# Redesigning a nanobody against a Bacteroidota OmpH family protein

The nanobody covers a mostly helical surface of its target, an OmpH family outer membrane protein from Bacteroidota, where nonpolar side chains lie among charged ones. All structures and outcomes here are computational predictions, not experimental measurements.

Target sequence: MKSFLVASVLMLSGAAVYAQDFESDLKKMNEQIESAYKDKKVTMVEYGKLMREQDLIKAALEKAKADDVMTSDEKNRINSRIIRSKKRLAKYKTNREVY

Starting nanobody: QVQLVESGGGLVQAGDSLRLSCAASGRPLPGLTIAWFRQAPGKEREFVAAIIWSDGTTYYADSVRGRFTISKDNAKNTVNLRMNSLKSEDTAIYYCAAGFATDGEGVRSSRFVRYWGQGTQVTVSS

In silico complex, binder last:
């Protein structure tokens, strides 16, 4: 656990360090989505929509990392998607639809 | 999380029909897309067919359209692939797959598959 994170960050360029931060955000968000589903705070359909958005953000991040250097526009777009996804999760958790 | 178990593979002759089944467990299916991919020797996995569980929407690769039919069975929690008019080029390992993509481009991409089955061999002899 410890060696994985340290080795990944210290051995890579600055672009890789920045990508690790977004990957950490996505991992935390995945855990929150799973917890919300387990606790019946989101429906199965809502869960699927959130997980699809996770797919798309990961794909965008992988594409941005392929150039070794992420542009400010790429960073802003990825960050905006993460923020939007967090807002959707919060909204789903407070709506009245329950399975 | 989701476990997928394929069945129904085997050795058949060209022109024959075969039915594959994929049993899914571990989580309710309404949020999932279930698909079949196949891999012939020396080739990459390729998309065959998909069904979106919640609304029954289906997608097919051009090479199988009109010959293969994907369907779901809500009572058994299974997805079936009926393969008619089999050809030798259909010989492959067939994998059941599951994920959350619902658009035509996404369902065809193995990149977005979250869960894979172990695969079942289909061999079509001439």
């Amino acid at each position: 656990m410890k060696s994985f994170l340290v080795a990944s960050v210290l051995m890579l360029s600055g672009a890789a360090v920045y990508a690790q931060d977004f990957e950490s955000d996505l991992k935390k968000m995945n855990e929150q989505i799973e917890s919300a589903y387990k606790d019946k705070k989101v429906t199965m359909v809502e869960y699927g929509k959130l997980m699809r958005e996770q797919d798309l953000i990961k794909a965008a991040l992988e594409k941005a990392k392929a150039d070794d250097v992420m542009t400010s526009d790429e960073k802003n777009r990825i960050n905006s998607r993460i923020i939007r996804s967090k807002k959707r999760l919060a909204k789903y958790k407070t709506n009245r639809e329950v399975y | 999380q989701v476990q997928l178990v394929e069945s129904g593979g085997g050795l058949v002759q060209a022109g024959d029909s075969l039915r594959l089944s994929c049993a899914a467990s571990g989580r309710p299916l309404p949020g999932l897309t279930i698909a079949w991919f196949r891999q012939a020797p020396g080739k990459e996995r390729e998309f065959v067919a998909a069904i979106i569980w919640s609304d029954g929407t289906t997608y097919y690769a051009d090479s199988v359209r009109g010959r293969f039919t994907i369907s779901k069975d809500n009572a058994k929690n299974t997805v079936n692939l009926r393969m008619n008019s089999l050809k030798s080029e259909d010989t492959a390992i067939y994998y059941c797959a599951a994920g959350f993509a619902t658009d035509g481009e996404g369902v065809r991409s193995s990149r977005f598959v979250r869960y894979w089955g172990q695969g079942t061999q289909v061999t079509v002899s001439s």

Numbering is sequential along each chain, not an antibody scheme. Every replacement is in the nanobody, whose binding loops are CDR1, CDR2 and CDR3. Each variant is built on and compared with the incumbent, the best design so far.

## Glycine 31 to asparagine

How does a polar amide fare in CDR1?

Result: The variant scores below the starting design. Gly31 only grazes target Met44 and Gly48, and with asparagine no reliable binding pose emerges. An amide may be a poor match for these nonpolar neighbors.

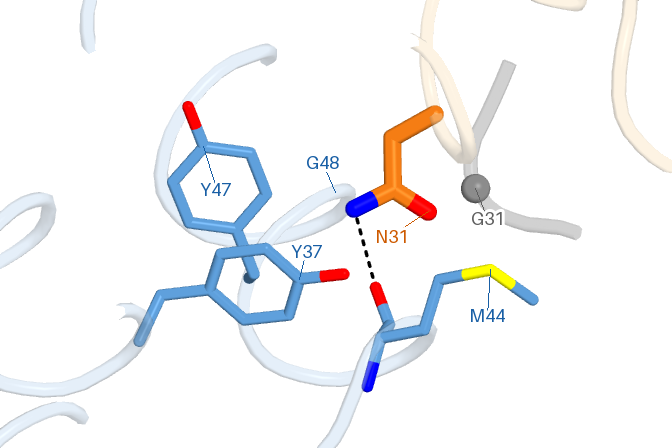
Glycine 31 to asparagine near target Tyr37, Met44, Tyr47 and Gly48, with the old side chain gray, the new one orange and target residues blue. In every panel, a dashed line is a polar contact in that particular model; the text goes by what most predictions agree on, which may be fewer bonds.

## Glycine 31 to phenylalanine, aspartate 103 to glutamine, glutamate 105 to serine, serine 110 to alanine

What follows from one CDR1 and three CDR3 replacements?

Result: Together they are predicted to destabilize the complex, and the pose is uncertain. Glutamine removes the charge behind Asp103's salt bridge to target Arg52, while Glu105 and Ser110 have no steady contacts to lose. Crowding by Phe31 is also possible, but no cause is isolated.

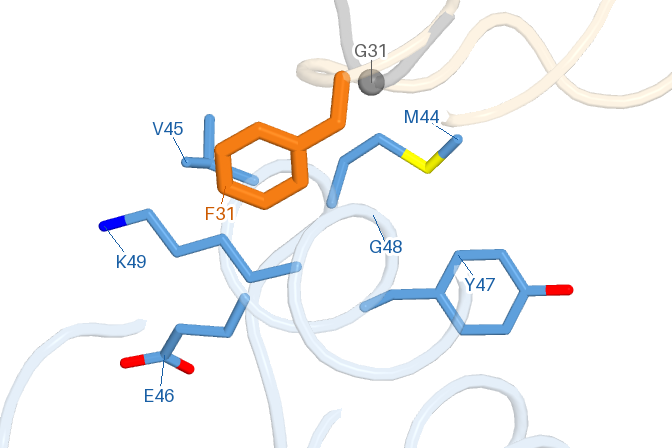
Glycine 31 to phenylalanine, overlaid on the incumbent's pose beside target Met44, Tyr47 and Gly48.

## Arginine 27 to threonine

What does a short, neutral side chain do here in CDR1?

Result: It scores below the incumbent. Arg27 forms a salt bridge with target Glu34, hydrogen-bonds to Tyr47 and rests against Met44 and Tyr47. Threonine lacks that charge and reach, which may be why the variant has no dependable pose.

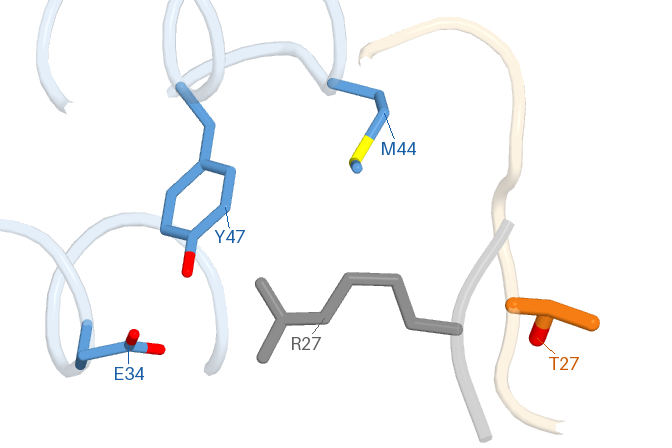
Arginine 27 to threonine, overlaid on the incumbent's pose near target Glu34, Met44 and Tyr47.

## Glycine 31 to valine

How does a small, branched side chain compare with glycine?

Result: Valine is predicted to stabilize the complex, and this variant becomes the incumbent. Where glycine barely reaches the target, Val31 sits against its Met44 and Tyr47, and nanobody Pro28 gains contact with target Tyr37. Burying a compact nonpolar group plausibly explains the gain.

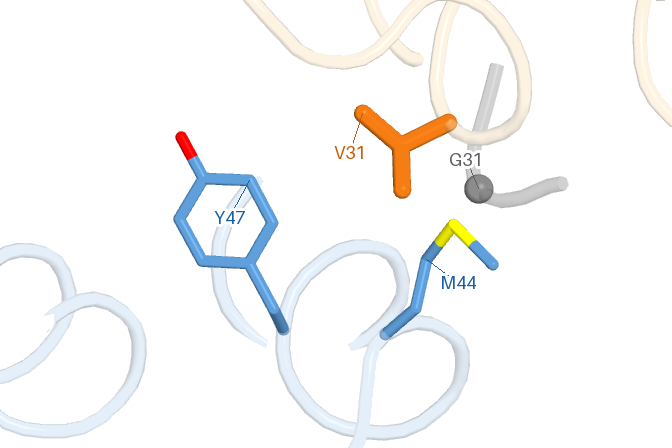
Glycine 31 to valine beside target Met44 and Tyr47.

## Arginine 27 to tyrosine, glycine 106 to alanine, phenylalanine 112 to asparagine, arginine 114 to tyrosine

What happens when these CDR1 and CDR3 positions change together?

Result: The variant scores far below the incumbent and cannot be placed reliably. It gives up the charges that pair Arg27 with target Glu34 and Arg114 with target Asp55, plus the Phe112 ring lying against target Asp55 and Ala59. Gly106 only brushes target Arg52. Any of the four replacements could contribute.

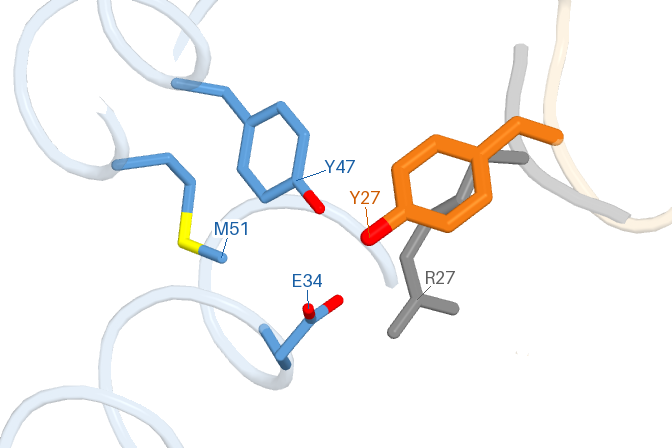
Arginine 27 to tyrosine, overlaid on the incumbent's pose near target Glu34, Tyr47 and Met51.

## Arginine 111 to glutamate

What does reversing this CDR3 charge do?

Result: It is predicted to destabilize the complex greatly, leaving no trustworthy pose. Arg111 makes only glancing contact with target Ala59, so its contacts do not explain the size of the loss.

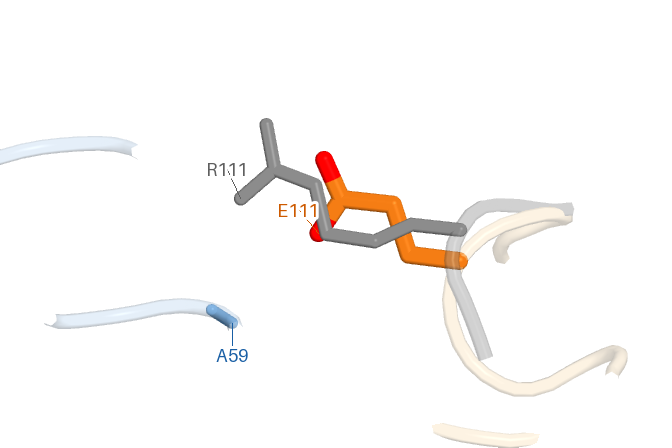
Arginine 111 to glutamate, overlaid on the incumbent's pose near target Ala59.

## Arginine 27 to lysine, proline 28 to leucine, proline 30 to aspartate, arginine 111 to tyrosine

How do three CDR1 replacements fare alongside one in CDR3?

Result: The set scores below the incumbent. Lys27 loses arginine's bonds to target Glu34 and Tyr47. Leu28 adds target Tyr47 to the Tyr37 contact, Asp30 stays against target Met44, and Tyr111 reaches target Glu62. Elsewhere, nanobody Asp103 loses its salt bridge and Arg114 its hydrogen bond to the target Met51 backbone. The new packing may not offset the lost polar bonds.

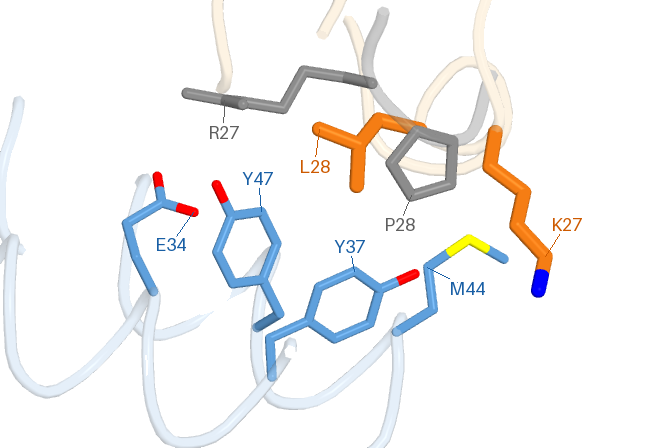
Proline 28 to leucine and arginine 27 to lysine near target Glu34, Tyr37, Met44 and Tyr47.

## Proline 28 to arginine, proline 30 to glutamate, phenylalanine 100 to aspartate, alanine 101 to glycine

What is the effect of three new charges and a glycine across CDR1 and CDR3?

Result: A large destabilization is predicted, with no clear pose. In the incumbent, Pro28 meets target Tyr37, Pro30 meets target Met44, and Phe100 lies against target Tyr47, Met51 and Arg52, while Ala101 makes little contact. Charges are probably costly at these packing positions, though their separate effects are unknown.

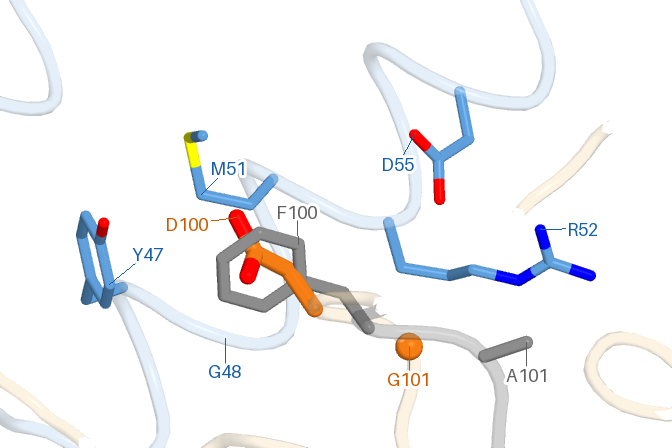
Phenylalanine 100 to aspartate and alanine 101 to glycine, overlaid on the incumbent's pose near target Tyr47, Met51, Arg52 and Asp55.

## Isoleucine 52 to arginine

How does a positive charge fare in CDR2?

Result: This variant scores below the incumbent. Neither side chain touches the target steadily. Nanobody Phe112 loses contact with target Asp55 while Arg114 gains packing against target Met51, suggesting an indirect effect through CDR3.

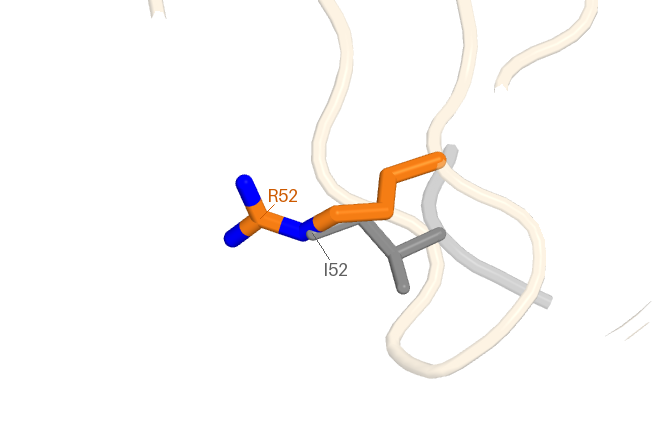
Isoleucine 52 to arginine, with no target residue close enough to draw.

## Valine 31 to glutamate

What happens with an acidic side chain at this CDR1 position?

Result: Glutamate scores far below valine and yields no convincing pose. Val31 packs against target Met44 and Tyr47, where a carboxylate would probably shed water without finding a compensating charge.

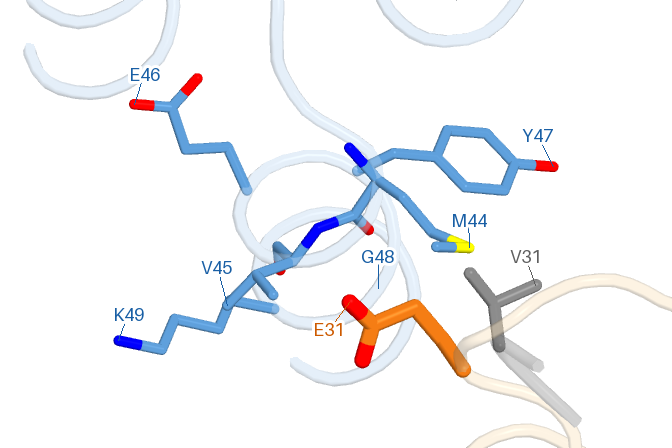
Valine 31 to glutamate, overlaid on the incumbent's pose near target Met44, Glu46, Tyr47 and Gly48.

## Proline 28 to alanine, alanine 101 to valine, glycine 106 to leucine, arginine 111 to glutamate

How do three aliphatic replacements combine with a charge reversal?

Result: The combination is predicted to stabilize the complex, and all four are carried forward. In CDR1, Ala28 touches the target more lightly than proline. In CDR3, Val101 and Leu106 turn faint contacts into packing against target Asp55 and Ala59, respectively. Glu111 makes a backbone hydrogen bond with target Lys58, despite lying near the like-charged Glu62.

Broader CDR3 packing may outweigh the loss of the Arg27 and Asp103 salt bridges, but no single replacement can take the credit. Glu111 alone scores far below the same incumbent, so its effect appears to depend on context.

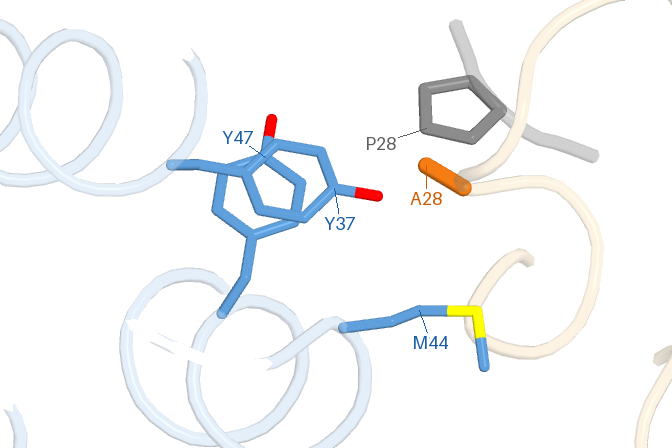
Proline 28 to alanine near target Tyr37, Met44 and Tyr47.

## Proline 30 to glutamate

What does this CDR1 replacement do on its own?

Result: It is predicted to destabilize the complex severely, and the pose becomes unreliable. Pro30 rests against target Met44. Glutamate brings a charge to that nonpolar contact and removes proline's backbone constraint, either of which could matter.

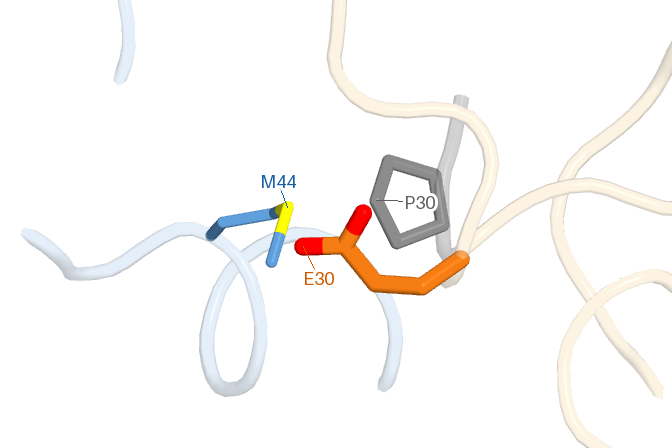
Proline 30 to glutamate, overlaid on the incumbent's pose beside target Met44.

## Proline 30 to tyrosine, phenylalanine 100 to asparagine, leucine 106 to phenylalanine, phenylalanine 112 to proline

What comes of redistributing aromatic rings across CDR1 and CDR3?

Result: The variant falls far below the incumbent, without a credible pose. All four original residues pack against the target: Pro30 at Met44, Leu106 at Ala59, Phe100 at Tyr47, Gly48, Met51 and Arg52, and Phe112 at Asp55, Lys58 and Ala59. Losing both phenylalanines is a plausible but untested cause.

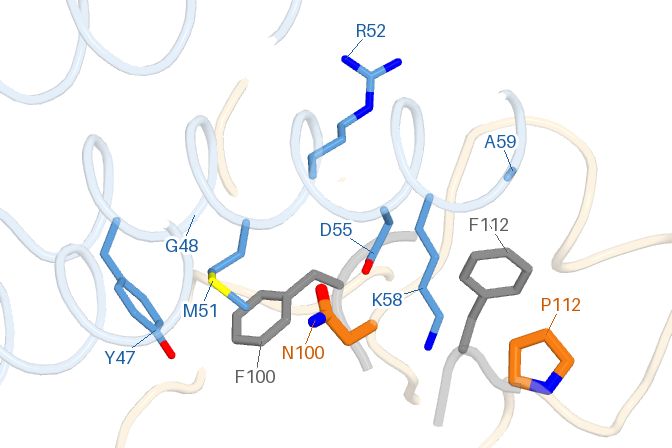
Phenylalanine 100 to asparagine and phenylalanine 112 to proline near target Tyr47, Met51, Arg52, Asp55, Lys58 and Ala59.

## Glycine 104 to proline

What does constraining the CDR3 backbone do?

Result: Proline scores below glycine. Neither contacts the target steadily, yet nanobody Val31 loses target Met44 and Gly48 while Pro30 gains target Tyr47. The stiffer loop may shift how the nanobody sits.

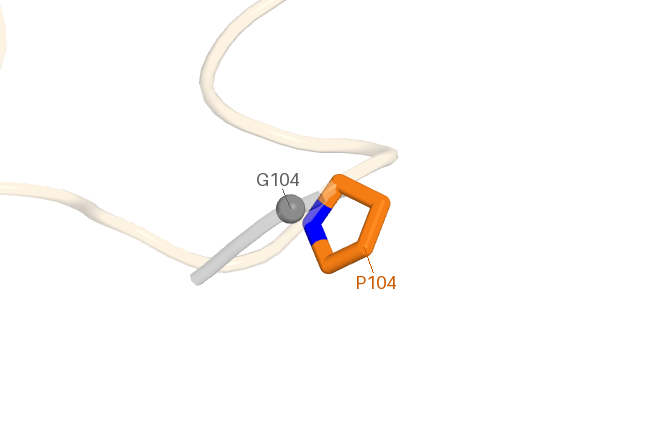
Glycine 104 to proline, with no target residue close enough to draw.

## Valine 107 to alanine

How does trimming this CDR3 side chain compare?

Result: The variant scores about level with the incumbent and is not kept. Neither residue has a steady target contact. Nanobody Arg27, Val31 and Phe112 gain contacts while Phe100, Val101 and Leu106 lose some, changes that may roughly cancel.

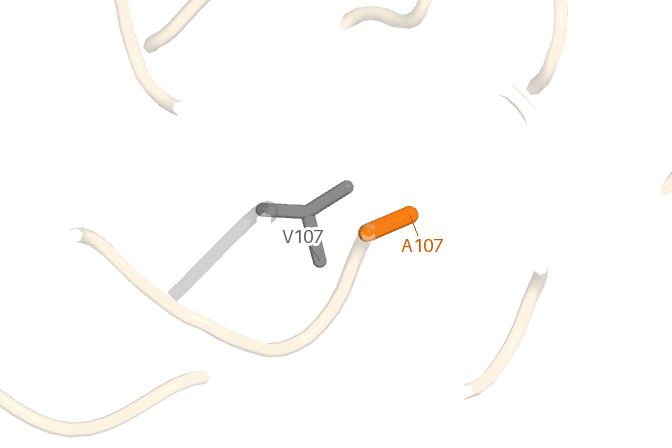
Valine 107 to alanine, with no target residue close enough to draw.

## Valine 31 to isoleucine

What difference does one more carbon make in CDR1?

Result: Isoleucine scores far below valine. In this incumbent Val31 packs against target Met44 and Gly48, and Ile31 keeps both and adds Tyr47. The contacts do not explain the drop, although a tight size limit is possible.

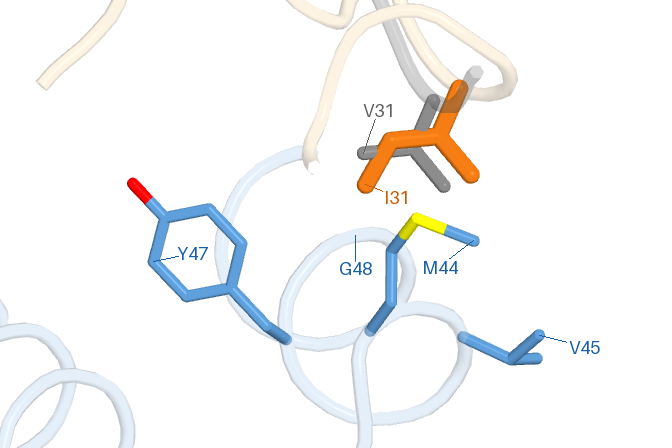
Valine 31 to isoleucine beside target Met44, Val45, Tyr47 and Gly48.

## Tyrosine 115 to histidine

How does a smaller ring fare at the end of CDR3?

Result: Histidine is predicted to stabilize the complex and is kept. Tyr115 only skims target Glu34 and Tyr47, His115 makes no steady contact, and nanobody Arg114 stops packing against target Met51. These changes offer no evident reason for the gain.

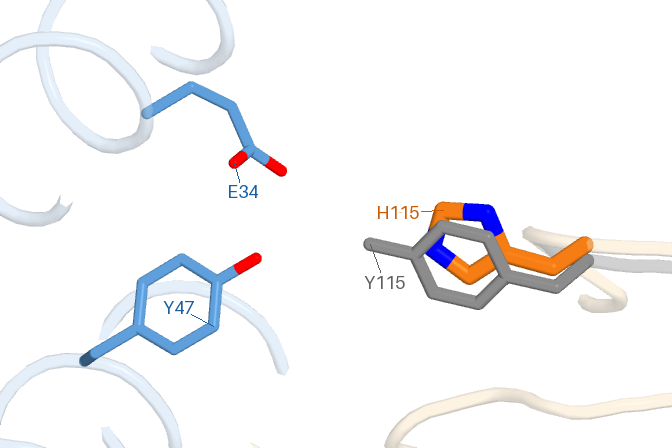
Tyrosine 115 to histidine near target Glu34 and Tyr47.

## The final design and what the target wants

The histidine variant is the best overall, carrying Ala28, Val31, Val101, Leu106, Glu111 and His115. It scores far above the starting design, and its predicted interface is moderately confident.

Final nanobody: QVQLVESGGGLVQAGDSLRLSCAASGRALPVLTIAWFRQAPGKEREFVAAIIWSDGTTYYADSVRGRFTISKDNAKNTVNLRMNSLKSEDTAIYYCAAGFVTDGELVRSSEFVRHWGQGTQVTVSS

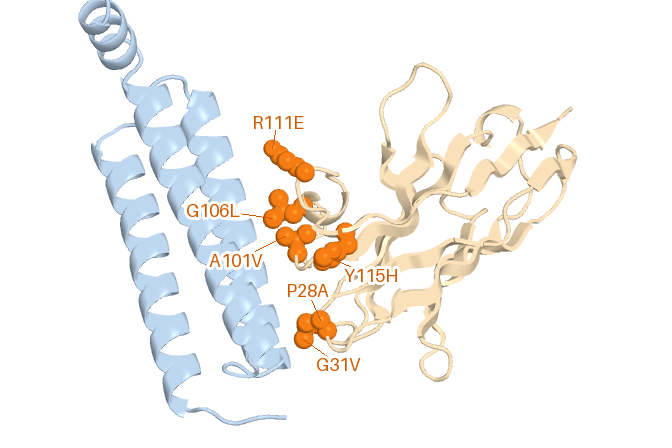
The final complex, with the target pale blue, the nanobody pale orange and side chains that differ from the start shown as orange spheres.

In CDR1, the predictions favor compact nonpolar residues over target Tyr37, Met44, Tyr47 and Gly48: Ala28, Pro30 and especially Val31. Arginine remains the choice at position 27, now hydrogen-bonding to the target Tyr37 backbone.

In CDR3, they favor keeping aromatic Phe100 against target Tyr47, Gly48, Met51 and Arg52, and Phe112 against target Asp55, Lys58 and Ala59, with positive Arg114 paired to target Asp55. These three are only ever replaced in groups, so their individual importance is inferred. Aliphatic Val101 and Leu106 extend the packing, and like Ala28 and Glu111 they are supported only as a set. His115 is favored without a steady contact.

The predictions argue against glutamate at nanobody position 30, polar or larger residues in place of Val31, threonine at 27, arginine at 52, proline at 104 and glutamate at 111 without its companion replacements.